# Redesigning a minibinder against a Rickettsia repeat protein

The starting design is an 85-residue minibinder that lays two helices against a tetratricopeptide repeat family protein from Rickettsia. Its first helix makes most of the contacts, many with aromatic side chains, while the second supports one edge.

Target sequence: MNNEEKFAYAAYLGRIGWYYRTWSDPKKAIEYDTKAKQVFDEVKGYDSIKCNVVFGSAISNIQLGNLEEAEKNIQMMEDMFNQNLVDQTDIATIYYAKAKLFNI

Starting binder: SPITPAELFALEFEVEIFVSVVVELAKNGSKKEVKLLIKLTKIFIKKVKKIYKDSDEKAKKVLKKLIKKLEDVLDFVKERFEKLN

Every structure and binding outcome here is a computed prediction, and none has been measured. Each round makes replacements in the parent sequence, the best binder so far. Replacements always refer to the binder, and the target's residues are identified as such.

## Round 1: A6P/E16D

Binder A6 rests against target F7, and binder E16 forms a salt bridge with target R15. Owing to A6P/E16D, the predicted complex weakens sharply, and the parent stays.

The variant has no reliable placement. Proline may distort the first helix, and the shorter aspartate may fall short of target R15, but their effects cannot be separated.

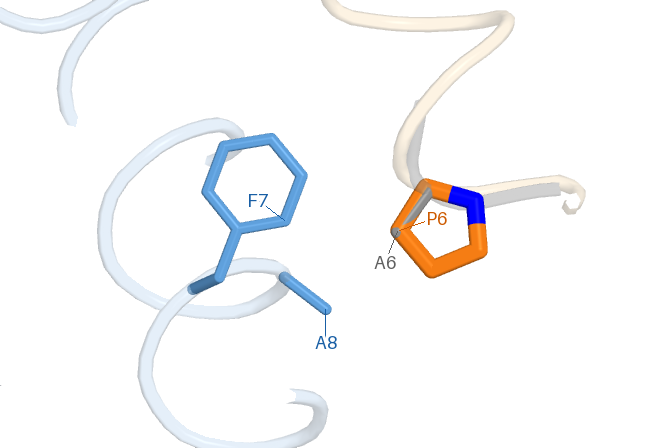
A6P laid onto the earlier design's pose near target F7 and A8, with the old side chain gray, the new one orange and target residues blue. The close-ups each come from a single predicted structure, whose polar contacts are dashed; the discussion ignores those that don't recur across predictions.

## Round 2: I17S

Binder I17 nestles among target W18, N52 and F55. My read on I17S is a large predicted loss in affinity, so it is set aside.

Again the binding position is uncertain. Serine probably leaves a gap beside the aromatic rings that these surroundings cannot compensate for.

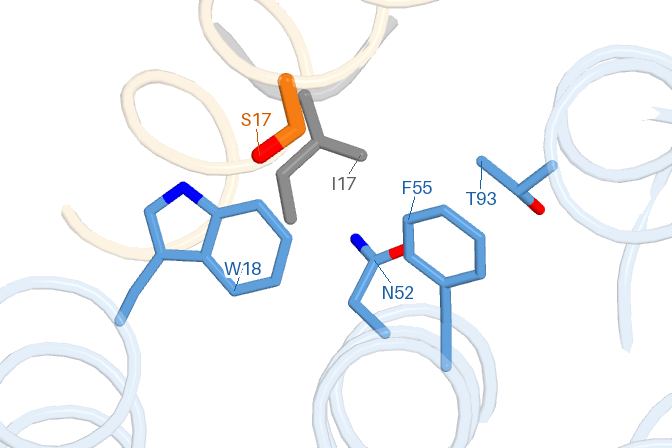
I17S laid onto the earlier design's pose, with target W18, N52, F55 and T93.

## Round 3: E14R

Binder E14 lies against target I49. The E14R variant is a keeper: it is predicted to bind far better and becomes the parent.

Arginine forms a salt bridge with target D90 and hydrogen-bonds to target N52 and the S48 backbone. A long, positive side chain likely suits this acidic neighborhood much better than glutamate does.

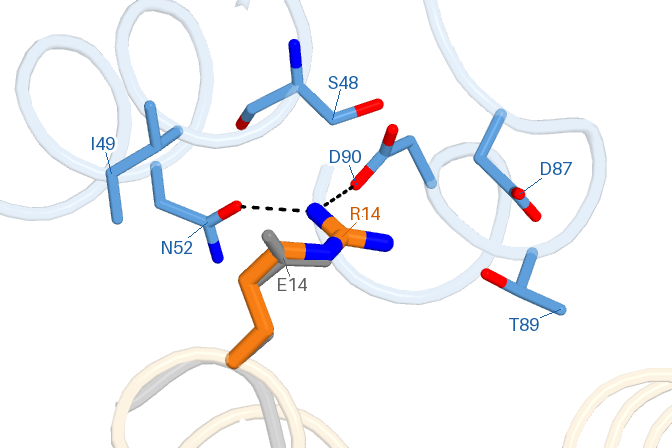
E14R with target S48, I49, N52, D87, T89 and D90.

## Round 4: F13W/K39Y

Binder F13 touches target G14, R15, W18 and I49, while binder K39 has no lasting partner. With F13W/K39Y in place, the binder is predicted to hold about as before, and the parent stays.

Tryptophan extends to target N52 and V53, and tyrosine grazes target Q88. However, binder R14 loses its hydrogen bond to target N52, so gains and losses may cancel.

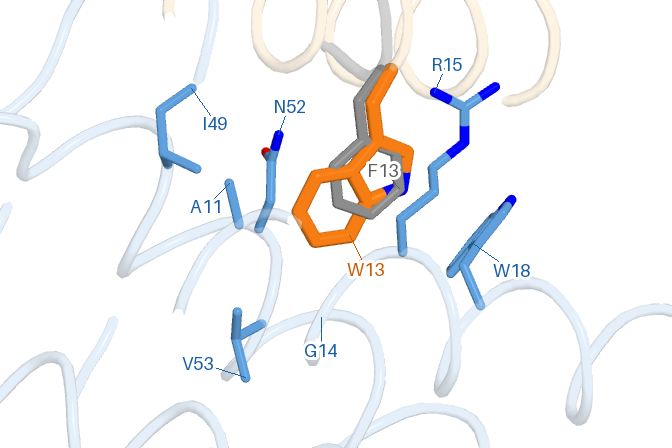
F13W with target A11, G14, R15, W18, I49, N52 and V53.

## Round 5: I17S

Binder I17 still contacts target W18, N52 and F55, now with R14 in the parent. I17S in this binder likely gives a far poorer binder than the parent, and it is discarded.

Serine hydrogen-bonds to target N52 but gives up the aromatic contacts, and binder R14 shifts toward target D87 and T89. Here the new bond apparently cannot repay the lost packing.

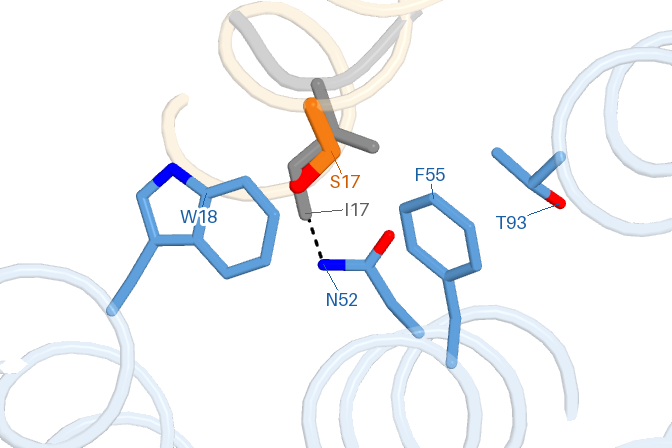
I17S with target W18, N52, F55 and T93.

## Round 6: V21A

Binder V21 meets target F55, A92, T93 and Y96. After V21A, the modelled complex holds about as well as before, and the parent is retained.

Alanine keeps target T93 and Y96, suggesting that valine's extra bulk contributes little.

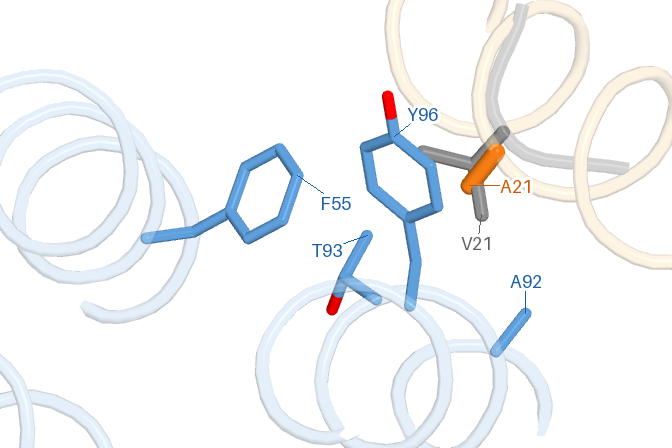
V21A with target F55, A92, T93 and Y96.

## Round 7: T4H/A6I/E33I/L40Y

Binder T4 brushes target E4, and binder A6 touches target F7 and A8. Binder E33 hydrogen-bonds to target Y95, and binder L40 contacts target I91. My read on this set is a large predicted drop in affinity, so none is kept.

Binder I6 adds target E4 and binder Y40 adds target Q88, but the hydrogen bond to target Y95 disappears, as does binder E7's to target Y46. The added bulk may unsettle the fit, though no single replacement can be blamed.

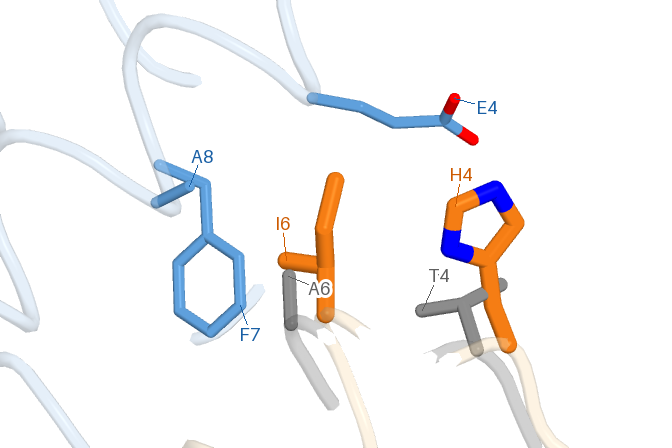
A6I and T4H with target E4, F7 and A8.

## Round 8: F13Y/R14L/F18Y/E33Y

Binder F13 lies between target W18 and I49, and binder R14 pairs with target D90. Binder F18 touches target T89, and binder E33 bonds to target Y95. This variant is one to drop, as it is predicted to bind worse.

Leucine touches target I49 and N52 but cannot form a salt bridge, a plausible cause given round 3. The tyrosines at positions 13, 18 and 33 also make poorer contacts than their predecessors.

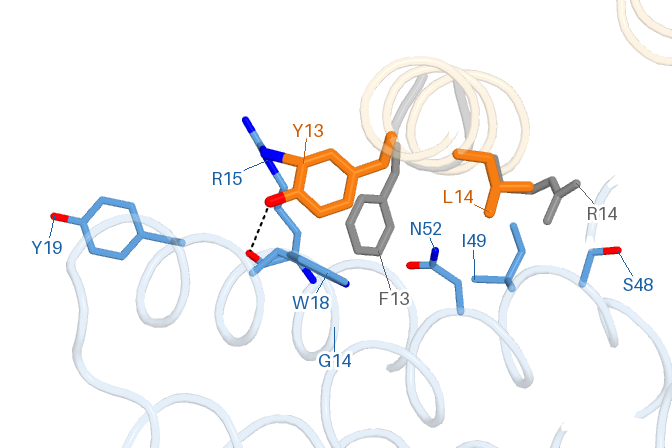
F13Y and R14L with target G14, R15, W18, Y19, S48, I49 and N52.

## Round 9: F13W/V21A

Binder F13 and V21 sit by target W18 and Y96, respectively. Once F13W/V21A is introduced, predicted binding is about the same, and the parent stays.

Tryptophan again reaches target N52 and V53, while alanine releases target F55 and A92. Binder R14 trades hydrogen bonds for a salt bridge with target D87, apparently an even exchange.

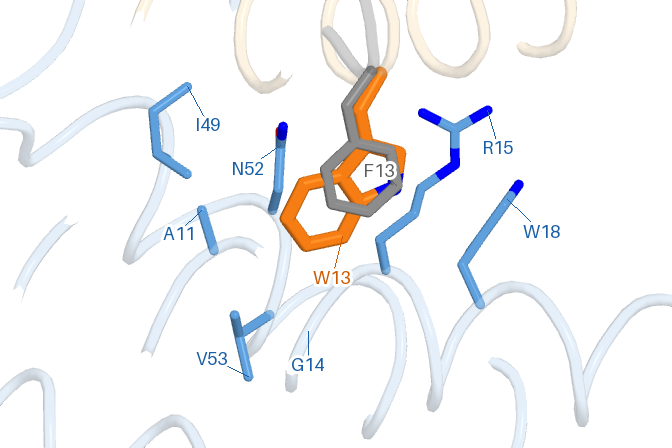
F13W with target A11, G14, R15, W18, I49, N52 and V53.

## Round 10: F13W/I17S/V21A/I43L

Binder F13, I17 and V21 line the surface running from target W18 past F55 to Y96, and binder I43 touches target Q88 and T89. Together these replacements likely give a better binder than the parent, and all are carried forward.

Serine hydrogen-bonds to target N52 and now also touches target F55. Leucine only skims target Q88 and T89, while binder E12 gains a salt bridge with target R15.

I17S alone is costly and F13W/V21A is neutral, so context seems to matter. Tryptophan, reaching toward target N52, may fill space that serine vacates, although a contribution from I43L cannot be excluded.

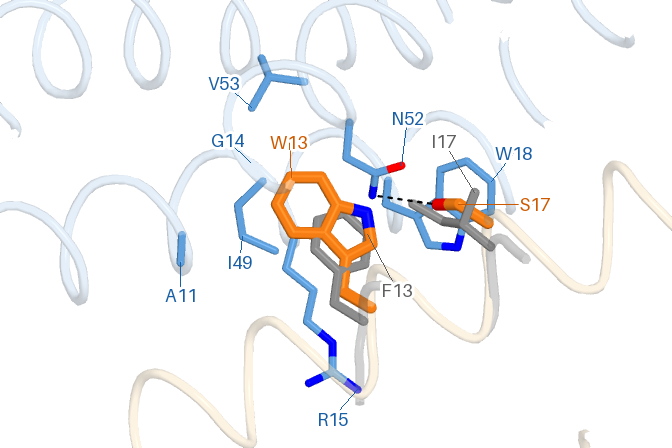
F13W and I17S with target A11, G14, R15, W18, I49, N52 and V53.

## Round 11: E12G/S20E

Binder E12 pairs with target R15, while binder S20 has no regular contact. Owing to E12G/S20E, the predicted complex strengthens, and this variant becomes the parent.

Glycine surrenders its predecessor's salt bridge, but binder E20 forms one with target R21 and hydrogen-bonds to target Y96. Recruiting these partners is the likelier source of the gain, though neither replacement is tested alone.

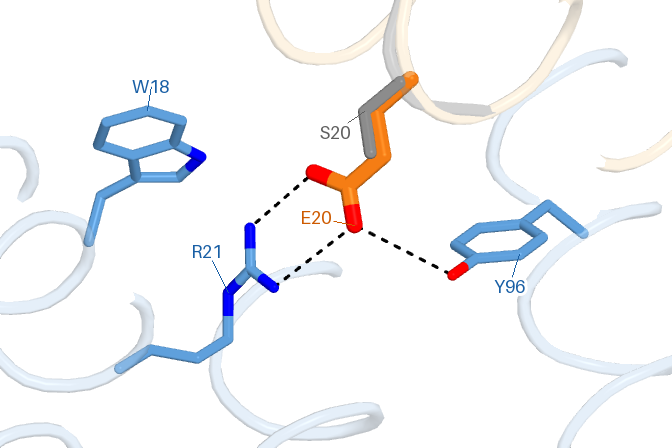
S20E with target W18, R21 and Y96.

## Round 12: E7W/R14K/A21M/L40T

Binder E7 hydrogen-bonds to target Y46, and binder R14 bridges target D87 and D90. Binder A21 touches target A92, T93 and Y96, and binder L40 meets target I91. My read is a probable loss in predicted affinity, so the parent stands.

Lysine keeps target D90 but misses D87 and T89, and tryptophan loses the bond to target Y46. Methionine moves to target F55 and I59, and threonine to target A92. The thinner polar network may be responsible, but the effects are entangled.

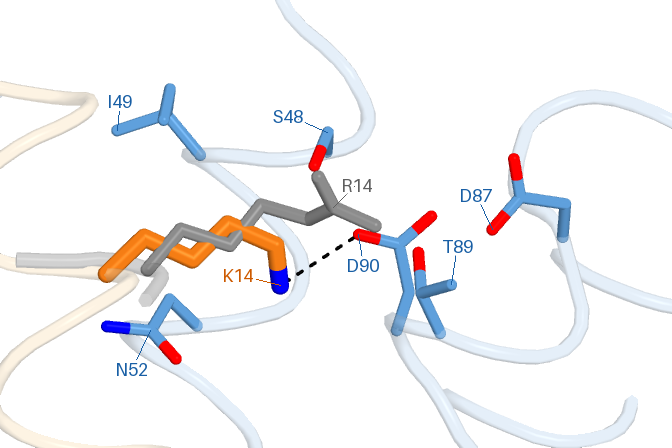
R14K with target S48, I49, N52, D87, T89 and D90.

## Round 13: L25E/F44W

Binder L25 leans on target Y95 and Y96, and binder F44 on target T89. The L25E/F44W variant is dropped, since it is predicted to bind far worse.

Both new side chains add hydrogen bonds to the target backbone, yet binder R14 loses target D87. Placing a charge against the tyrosine rings is probably costly, and tryptophan may crowd its neighbors.

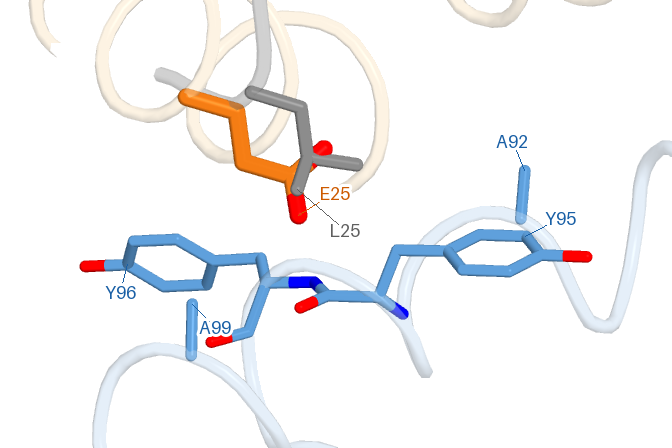
L25E with target A92, Y95, Y96 and A99.

## Round 14: L25N

Binder L25 covers target Y95 and Y96. With L25N adopted, the binder is expected to hold more loosely, so leucine stays.

Asparagine hydrogen-bonds to the backbone of target A92 but loses target Y95. As in round 13, the result suggests this patch prefers a nonpolar partner.

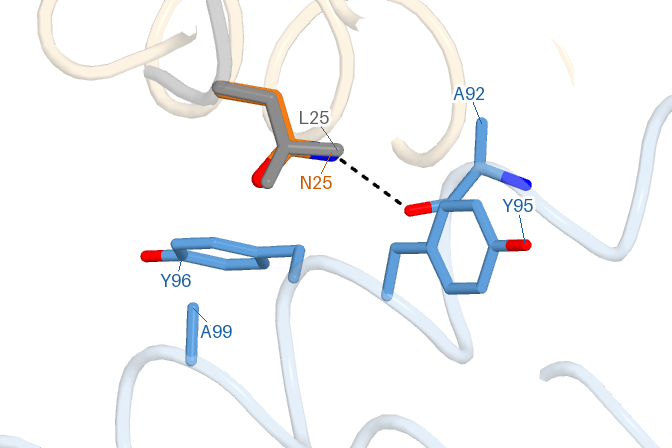
L25N with target A92, Y95, Y96 and A99.

## Round 15: E7Q/A10L/W13N/A21G

Binder E7 bonds to target Y46, and binder A10 fits against target F7 and I49. Binder W13 spans the surface from target A11 to V53, and binder A21 touches target A92, T93 and Y96. This set likely makes a far poorer binder than the parent and is rejected.

No dependable binding position emerges. Losing the large ring, crowding position 10 and loosening the helix with glycine could each contribute.

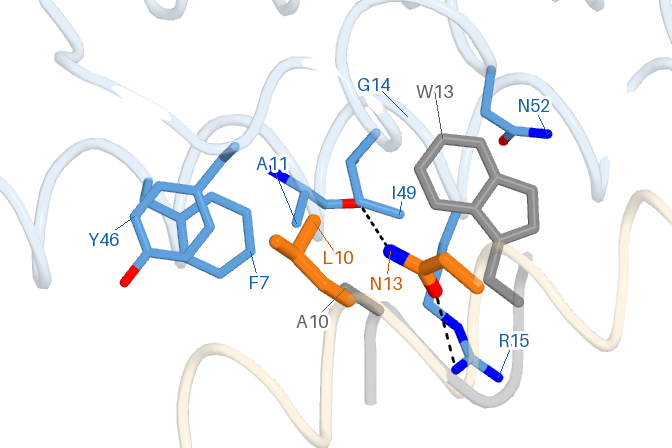
W13N and A10L with target F7, A11, G14, R15, Y46, I49 and N52.

## Round 16: L40M

Binder L40 rests on target I91. Owing to L40M, the predicted complex weakens, and the parent is retained.

Methionine additionally reaches target A92 and Y95, while binder E20 loses its hydrogen bond to target Y96. These small shifts do not clearly explain the result.

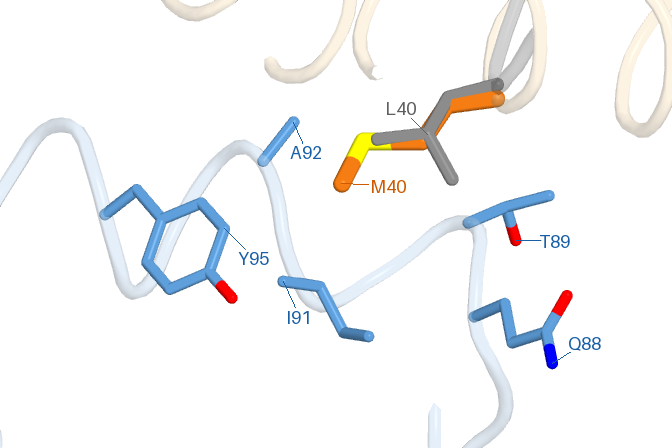
L40M with target Q88, T89, I91, A92 and Y95.

## The resulting design

The best design is the round 11 variant, carrying E12G/F13W/E14R/I17S/S20E/V21A/I43L. It is predicted to bind far better than the start, with a confidently modelled interface.

Final binder: SPITPAELFALGWRVESFVEAVVELAKNGSKKEVKLLIKLTKLFIKKVKKIYKDSDEKAKKVLKKLIKKLEDVLDFVKERFEKLN

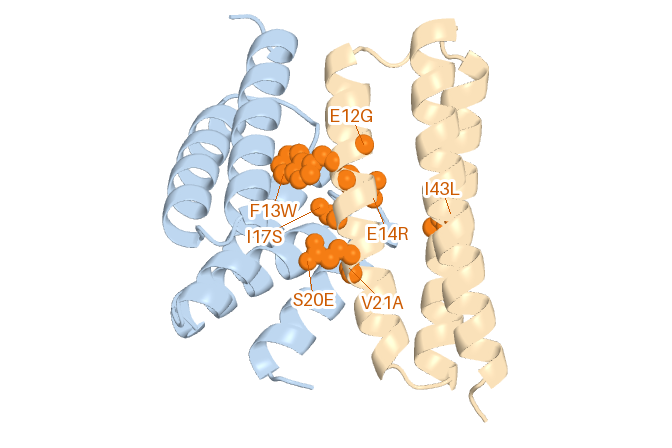
The whole final complex, with the target pale blue, the binder pale orange and side chains that differ from the start as orange spheres.

## What this target wants

The predictions most clearly favor arginine at binder position 14, facing target D87 and D90. They also appear to favor glutamate at 20, reaching target R21 and Y96, and the best design keeps binder E7, E16 and K47 opposite target Y46, R15 and D87.

Between these polar contacts, the predictions favor a large aromatic at binder position 13 and leucine at 25 and 40. Alanine suffices at 21. Position 17 does better with isoleucine than serine in the early designs, and serine succeeds only in the company of binder W13, A21 and L43.

The predictions argue against polar side chains at 25, methionine at 40 and shrinking 17 alone. With less certainty, they also disfavor proline in the first helix and removing the aromatic at 13. An extra contact or hydrogen bond does not by itself improve predicted binding.